# Swapping nanobody side chains against a Geothrix heavy-metal-associated domain

Just past the end of one helix in this target sits a glycine, flanked by leucines. With no side chain of its own, it lets a partner come right up to the backbone. The target is a heavy-metal-associated domain-containing protein from Geothrix, possibly just one domain of it, and the binder is a 125-residue nanobody. All structures and binding effects here are computed, and none has been measured.

Target: MSSSITLSVPTMTCGHCVSTIRKALLGLGLAEARIDLKAKEVRIAAPASAVPGVLAALSAEGYPATTL

Starting nanobody: EVQLVESGGGLVQPGGSLRLSCAASGFTIKYANMAWFRQAPGKEREGVSGIPVLVRRTYYADSVKGRFTISSDNAKNTVYLQMNSLRPEDTAVYYCARGRPGVEASDDEADYAYWGKGTLVTVSS

Numbering is sequential along each chain, with no antibody scheme. The glycine is the target's Gly29, and the nanobody initially meets it with CDR2, one of its three binding loops. CDR1 and CDR3 also touch the site. Each variant modifies the incumbent, the best design so far, and is judged against it. Every swap is in the nanobody.

## Asn33 to Arg, Arg57 to Ile

Asn33 in CDR1 hydrogen-bonds to the target's backbone at Gly27, and Arg57 in CDR2 does so at Gly29 and Ala45. The variant is a much poorer predicted binder, with no reliable placement on the target. Isoleucine's side chain cannot hydrogen-bond, and arginine may be too long to replace asparagine.

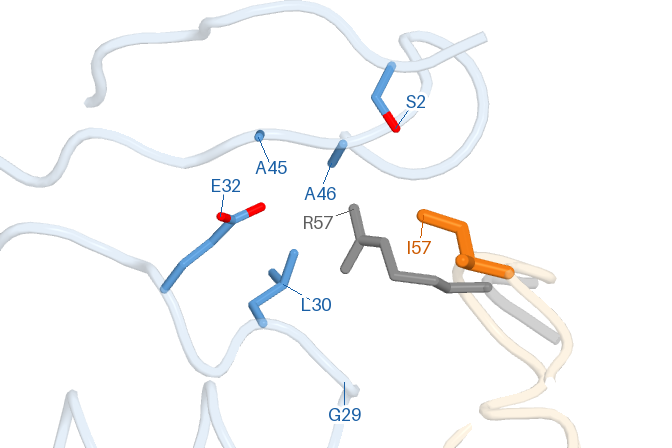
Arg57 to Ile, overlaid on the incumbent's pose near target Gly29, Leu30 and Ala45, with the old side chain gray, the new one orange and target residues blue. In every panel, a dashed line is a polar contact in that particular model; the description keeps to bonds found in a majority of the models.

## Tyr31 to Leu, Asn33 to Leu

Tyr31 in CDR1 rests against target Leu28 and Gly53, while Asn33 bonds to Gly27. The modelled interface deteriorates, and the pose becomes uncertain. The leucines offer neither a flat ring nor a hydrogen-bonding amide, and either loss could matter.

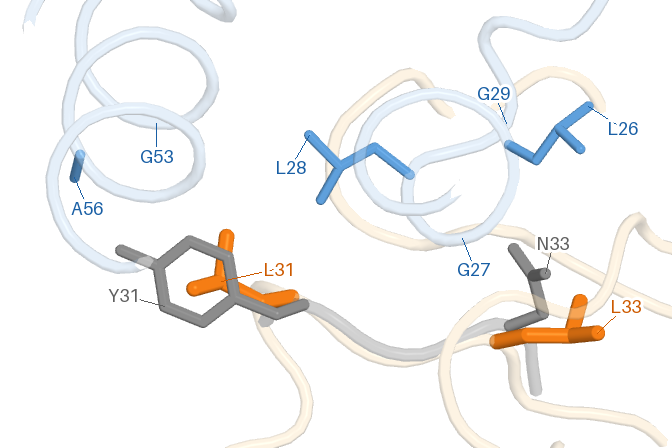
Tyr31 to Leu and Asn33 to Leu, near target Gly27, Leu28 and Gly53.

## Lys30 to Arg

Lys30 in CDR1 has no lasting contact with the target. Predicted binding is essentially unchanged, so lysine stays. The arginine only grazes target Gly53, and keeping the same charge at the rim probably alters little.

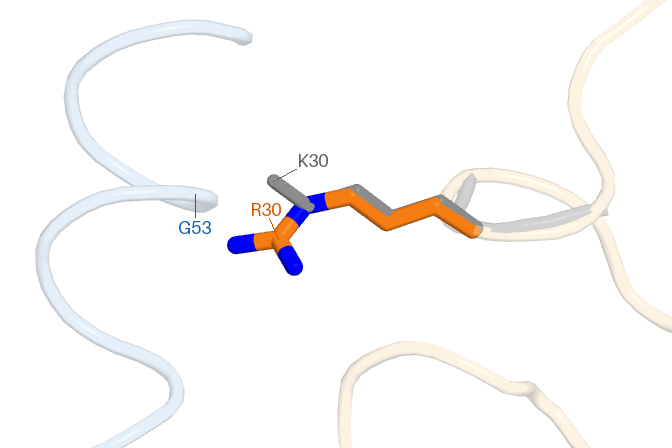
Lys30 to Arg, beside target Gly53.

## Asn33 to Leu, Val55 to Ile, Glu104 to Arg

Asn33 bonds to target Gly27, Val55 in CDR2 lies against Gly29 and Leu30, and Glu104 in CDR3 against Ala31. The modelled interface deteriorates sharply, leaving no dependable pose. A lost hydrogen bond and extra bulk against the target's loop are plausible causes, though the three swaps cannot be separated.

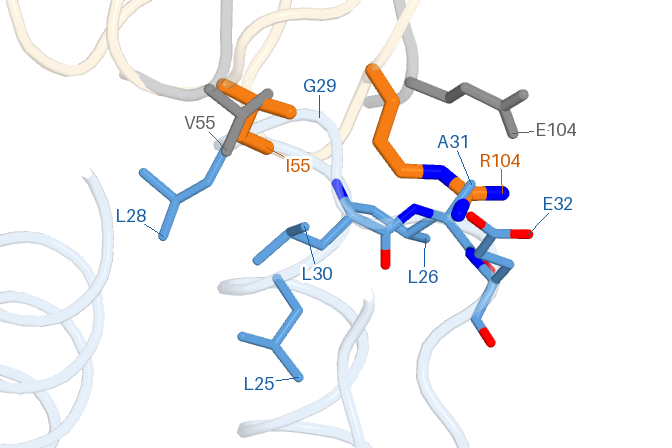
Val55 to Ile and Glu104 to Arg, overlaid on the incumbent's pose near target Gly29, Leu30 and Ala31.

## Tyr31 to Lys, Asn33 to Phe, Glu104 to Gly

Tyr31 covers target Leu28 and Gly53, Asn33 bonds to Gly27, and Glu104 meets Ala31. This is a far poorer predicted binder, and its position is unresolved. Lysine would bring charge to a nonpolar patch, while phenylalanine cannot supply asparagine's bond.

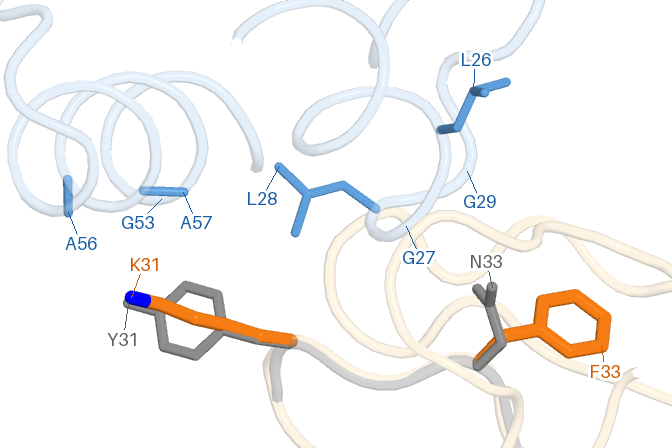
Tyr31 to Lys and Asn33 to Phe, overlaid on the incumbent's pose near target Gly27, Leu28 and Gly53.

## Tyr31 to Asn, Leu54 to Ile

Tyr31 shares target Leu28 and Gly53 with CDR2's Leu54, which also reaches Ala50 and Val54. Together the swaps give a much poorer predicted binder with no settled pose. Asparagine is small and polar, and isoleucine branches closer to the backbone than leucine, so both may fit this hydrophobic patch badly.

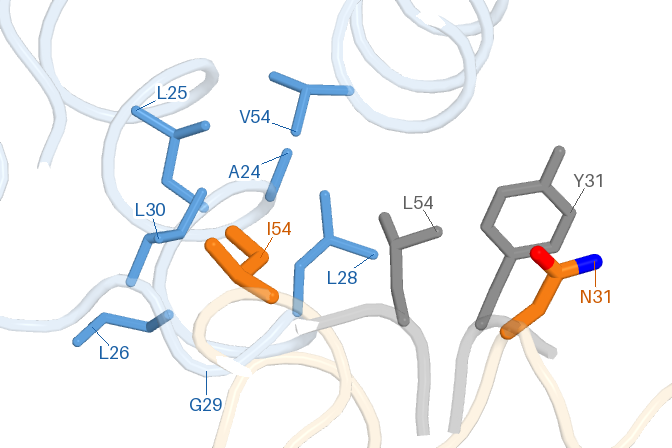
Leu54 to Ile and Tyr31 to Asn, overlaid on the incumbent's pose near target Leu28, Leu30 and Val54.

## Tyr31 to Thr, Arg57 to Thr, Val103 to Gly

Tyr31 leans on target Leu28 and Gly53, Arg57 bonds to Gly29 and Ala45, and Val103 in CDR3 brushes Leu26 and Gly27. The modelled interface deteriorates, and the docking is doubtful. All three side chains shrink, probably leaving them short of their former partners.

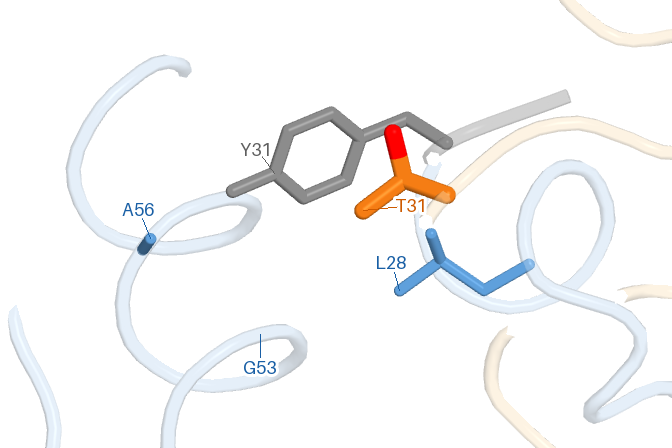
Tyr31 to Thr, near target Leu28, Gly53 and Ala56.

## Leu54 to Phe, Val55 to Tyr, Gly102 to Pro

Leu54 nestles among target Leu28, Ala50, Gly53 and Val54, and Val55 lies on Gly29 and Leu30. Gly102 in CDR3 skims Lys23, Leu26 and Gly27. The result is a far poorer predicted binder, without a credible pose. The rings may crowd CDR2's contacts, and proline could restrict CDR3's shape.

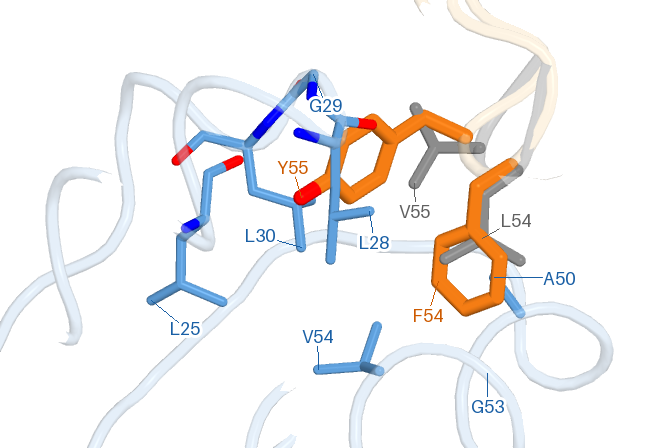
Val55 to Tyr and Leu54 to Phe, overlaid on the incumbent's pose near target Leu28, Gly29, Leu30 and Val54.

## Pro52 to Ala

Pro52 in CDR2 presses against target Gly29. With alanine, the modelled interface improves, and this variant becomes the incumbent. Ala52 touches Leu28 and Gly29 only lightly, but the nanobody's Arg56 gains a hydrogen bond to target Ser49. Removing proline's rigid ring may let CDR2 settle more comfortably.

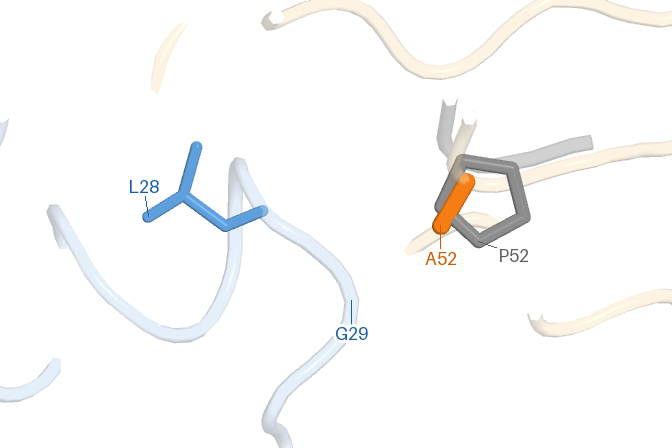
Pro52 to Ala, beside target Leu28 and Gly29.

## Tyr31 to Leu, Asn33 to Leu, with Ala52 in place

Tyr31 still covers target Leu28 and Gly53, and Asn33 still bonds to Gly27. Once again the pair makes a poorer predicted binder. This time the contacts can be read: Leu31 keeps Leu28 but loses Gly53, and Leu33 merely grazes Gly27. Reduced coverage and the missing hydrogen bond may both contribute.

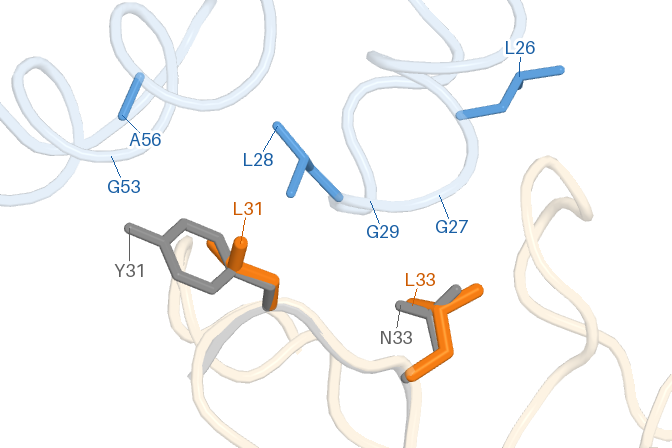
Tyr31 to Leu and Asn33 to Leu in the Ala52 design, near target Gly27, Leu28 and Gly53.

## Ala52 to Ser, Val55 to Met, Arg57 to Ser

All three sit at target Gly29, with Ala52 also brushing Leu28, Val55 meeting Leu30 and Arg57 bonding to Ala45. The modelled interface deteriorates badly, and no trustworthy pose emerges. Serine is probably too short for arginine's backbone bonds, and methionine may overfill valine's space.

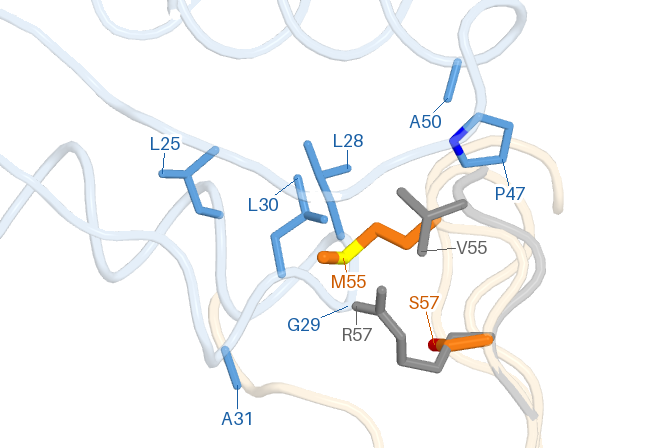
Val55 to Met and Arg57 to Ser, overlaid on the incumbent's pose near target Gly29, Leu30 and Ala31.

## Leu54 to Phe

Leu54 fills the space among target Leu28, Ala50, Gly53 and Val54. This swap alone yields a much poorer predicted binder whose placement is unreliable. Both side chains are hydrophobic, so the likely problem is shape: a broad, rigid ring may not fit where leucine does.

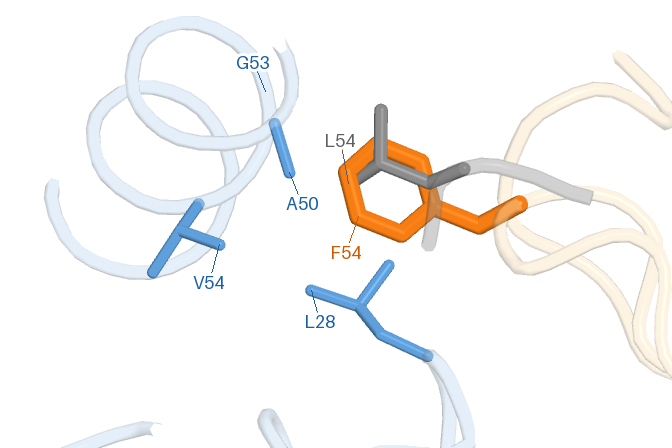
Leu54 to Phe, among target Leu28, Ala50, Gly53 and Val54.

## Tyr31 to Phe, Ala105 to Leu

Tyr31 lies across target Leu28 and Gly53, whereas Ala105 in CDR3 makes no consistent contact. The variant is a better predicted binder, and both swaps carry forward. Phe31 keeps the ring's contacts and Leu105 lightly touches target Leu26, although Asn33 loses its bond to Gly27. Dropping a hydroxyl and adding a leucine could each suit this nonpolar surface, but neither is tested alone.

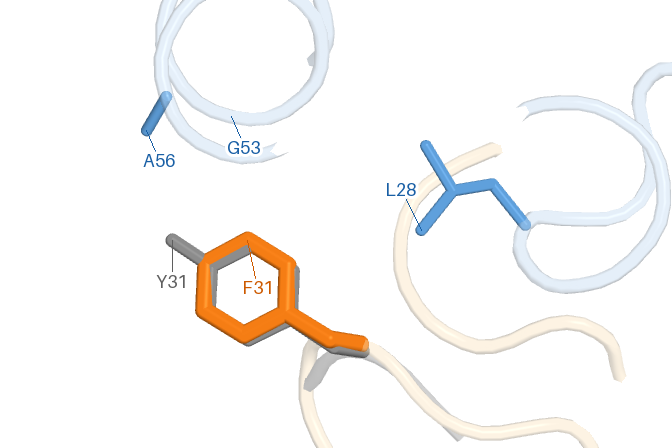
Tyr31 to Phe, near target Leu28, Gly53 and Ala56.

## Ala32 to His, Leu54 to Phe, Arg56 to Thr

Ala32 in CDR1 skims target Gly27, Leu54 occupies its hydrophobic patch around Leu28 and Val54, and Arg56 now only brushes Ser49. The modelled interface deteriorates severely, with no clear pose. Phe54 already caused a large drop alone, so the result says little about the other swaps.

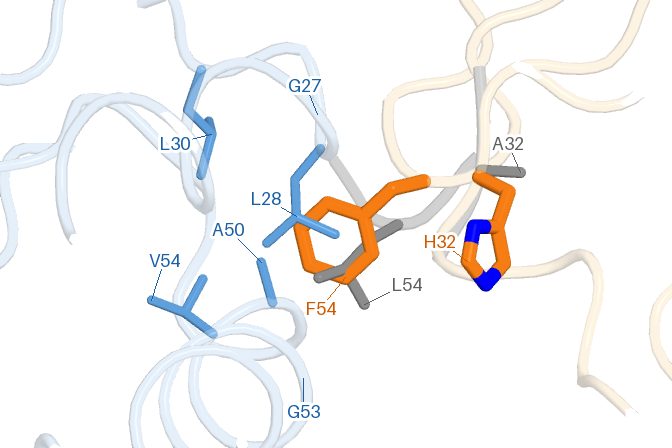
Leu54 to Phe and Ala32 to His, near target Gly27, Leu28, Ala50 and Val54.

## Arg56 to Glu, Pro101 to Arg, Glu104 to Arg

Arg56 grazes target Ser49, Pro101 in CDR3 has no steady partner, and Glu104 now rests on Leu26. The trio gives a better predicted binder and becomes the incumbent. Arg101 forms a salt bridge with target Glu61, Glu56 lies against Pro47, and Arg104 just brushes Leu26. The nanobody's Asn33 also gains a bond to Leu26's backbone. The new charge pair is an appealing explanation, though the credit belongs to the set.

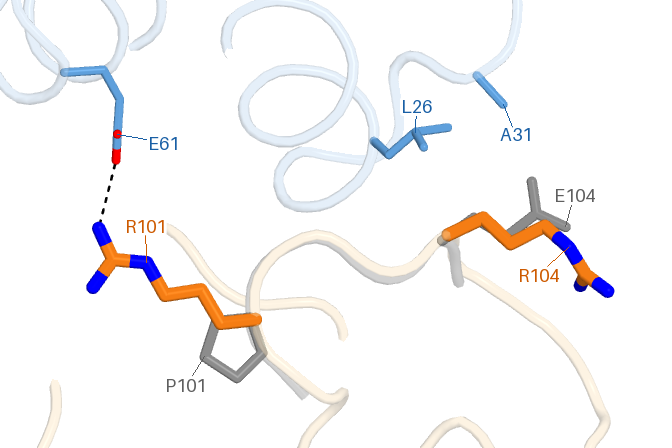
Glu104 to Arg and Pro101 to Arg, with target Leu26, Ala31 and Glu61.

## Phe31 to Arg, Glu56 to Trp, Val103 to Ser

Phe31 covers target Leu28 and Gly53, Glu56 meets Pro47, and Val103 skims Leu26 and Gly27. The modelled interface deteriorates. Trp56 and Ser103 keep their predecessors' contacts, but Arg31 only grazes Gly27, Leu28, Gly53 and Ala56, and Leu54 loses target Val54. Asn33 gains a bond to Gly29's backbone and Arg104 settles on Leu26, apparently too little to offset looser hydrophobic packing.

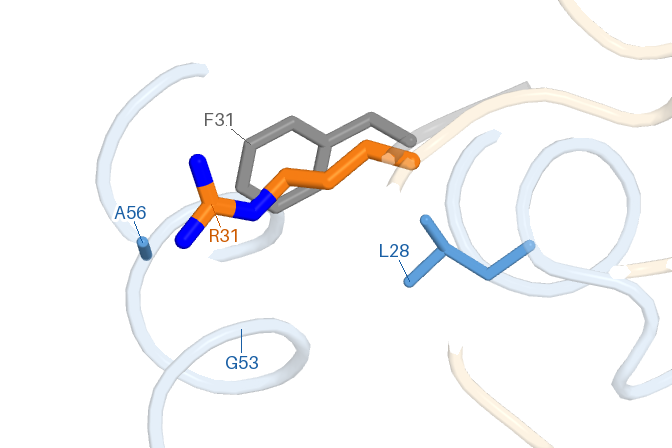
Phe31 to Arg, near target Leu28, Gly53 and Ala56.

## Phe31 to Ser, Ala52 to Leu, Val55 to Ile

Phe31 sits on target Leu28 and Gly53, Ala52 brushes Leu28 and Gly29, and Val55 contacts Gly29, Leu30 and now Ala46. A far poorer predicted binder results, its pose undetermined. The swaps remove a ring and add bulk beside Gly29, where there is probably little room.

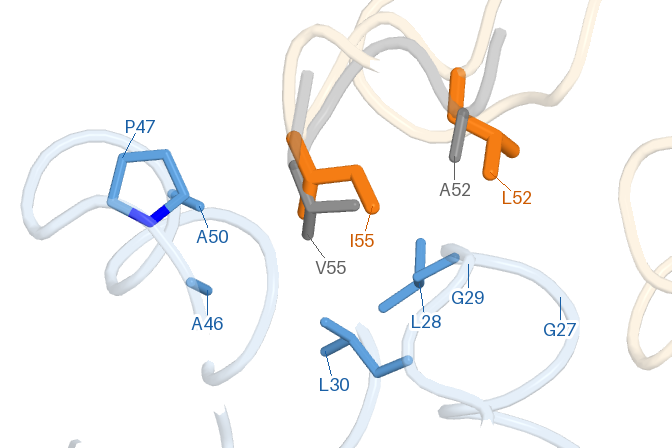
Val55 to Ile and Ala52 to Leu, near target Leu28, Gly29, Leu30 and Ala46.

## Val103 to Leu

Val103 makes only glancing contact with target Leu26 and Gly27. Leucine here makes a poorer predicted binder. It touches the same residues just as lightly, so the contacts do not explain the drop.

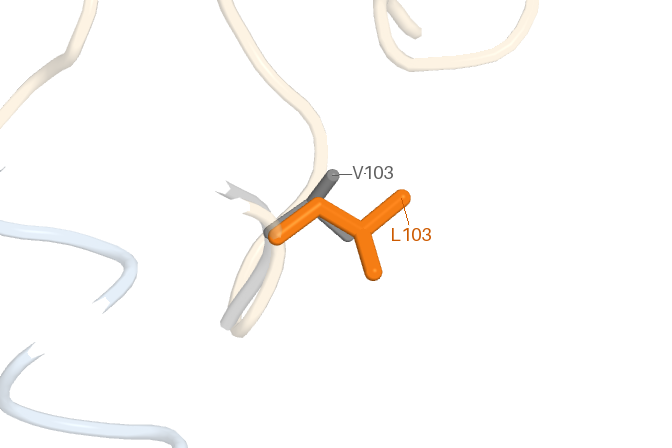
Val103 to Leu, with no target residue near enough to be drawn.

## Phe31 to Ile, Val55 to His, Gly102 to Val

Phe31 covers target Leu28 and Gly53, Val55 fits against Gly29, Leu30 and Ala46, and Gly102 skims Lys23, Leu26 and Gly27. The modelled interface deteriorates steeply, and the nanobody finds no convincing position. Losing the flat ring could contribute, as could crowding at the other two positions.

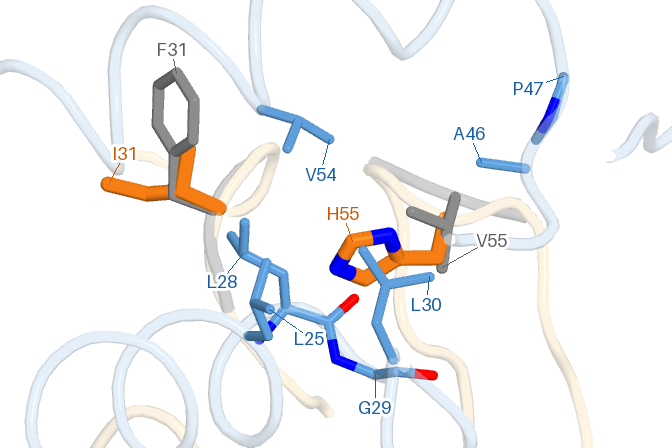
Val55 to His and Phe31 to Ile, overlaid on the incumbent's pose near target Leu28, Gly29, Leu30 and Ala46.

## The final design

The best design carries Tyr31 to Phe, Pro52 to Ala, Arg56 to Glu, Pro101 to Arg, Glu104 to Arg and Ala105 to Leu. It is a far better predicted binder than the start, and its interface is modelled with confidence.

Final nanobody: EVQLVESGGGLVQPGGSLRLSCAASGFTIKFANMAWFRQAPGKEREGVSGIAVLVERTYYADSVKGRFTISSDNAKNTVYLQMNSLRPEDTAVYYCARGRRGVRLSDDEADYAYWGKGTLVTVSS

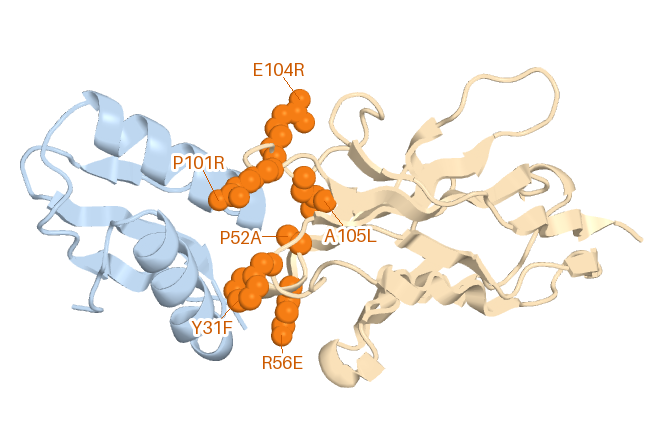
The final complex, with the target pale blue, the nanobody pale orange and side chains that differ from the start as orange spheres.

## What this target wants

The predictions favor closely fitted hydrophobic side chains at the center: leucine at nanobody position 54 among target Leu28, Ala50, Gly53 and Val54, an aromatic ring at 31 over Leu28 and Gly53, and valine at 55 against Gly29, Leu30 and Ala46. Beside them, a small alanine at 52 does better than proline.

Around that core, they favor side chains that hydrogen-bond to the target's backbone, with Asn33 reaching Leu26 and Arg57 reaching Gly29 and Ala45. At the edges, the best design pairs Arg101 with target Glu61 and sets Glu56 against Pro47.

The clearest things to avoid are phenylalanine at 54 and leucine at 103, each unfavorable on its own. Variants that remove the ring at 31, enlarge Val55, or replace Asn33 or Arg57 also consistently give poorer predicted binders, although those swaps always come with others, so their individual costs remain uncertain.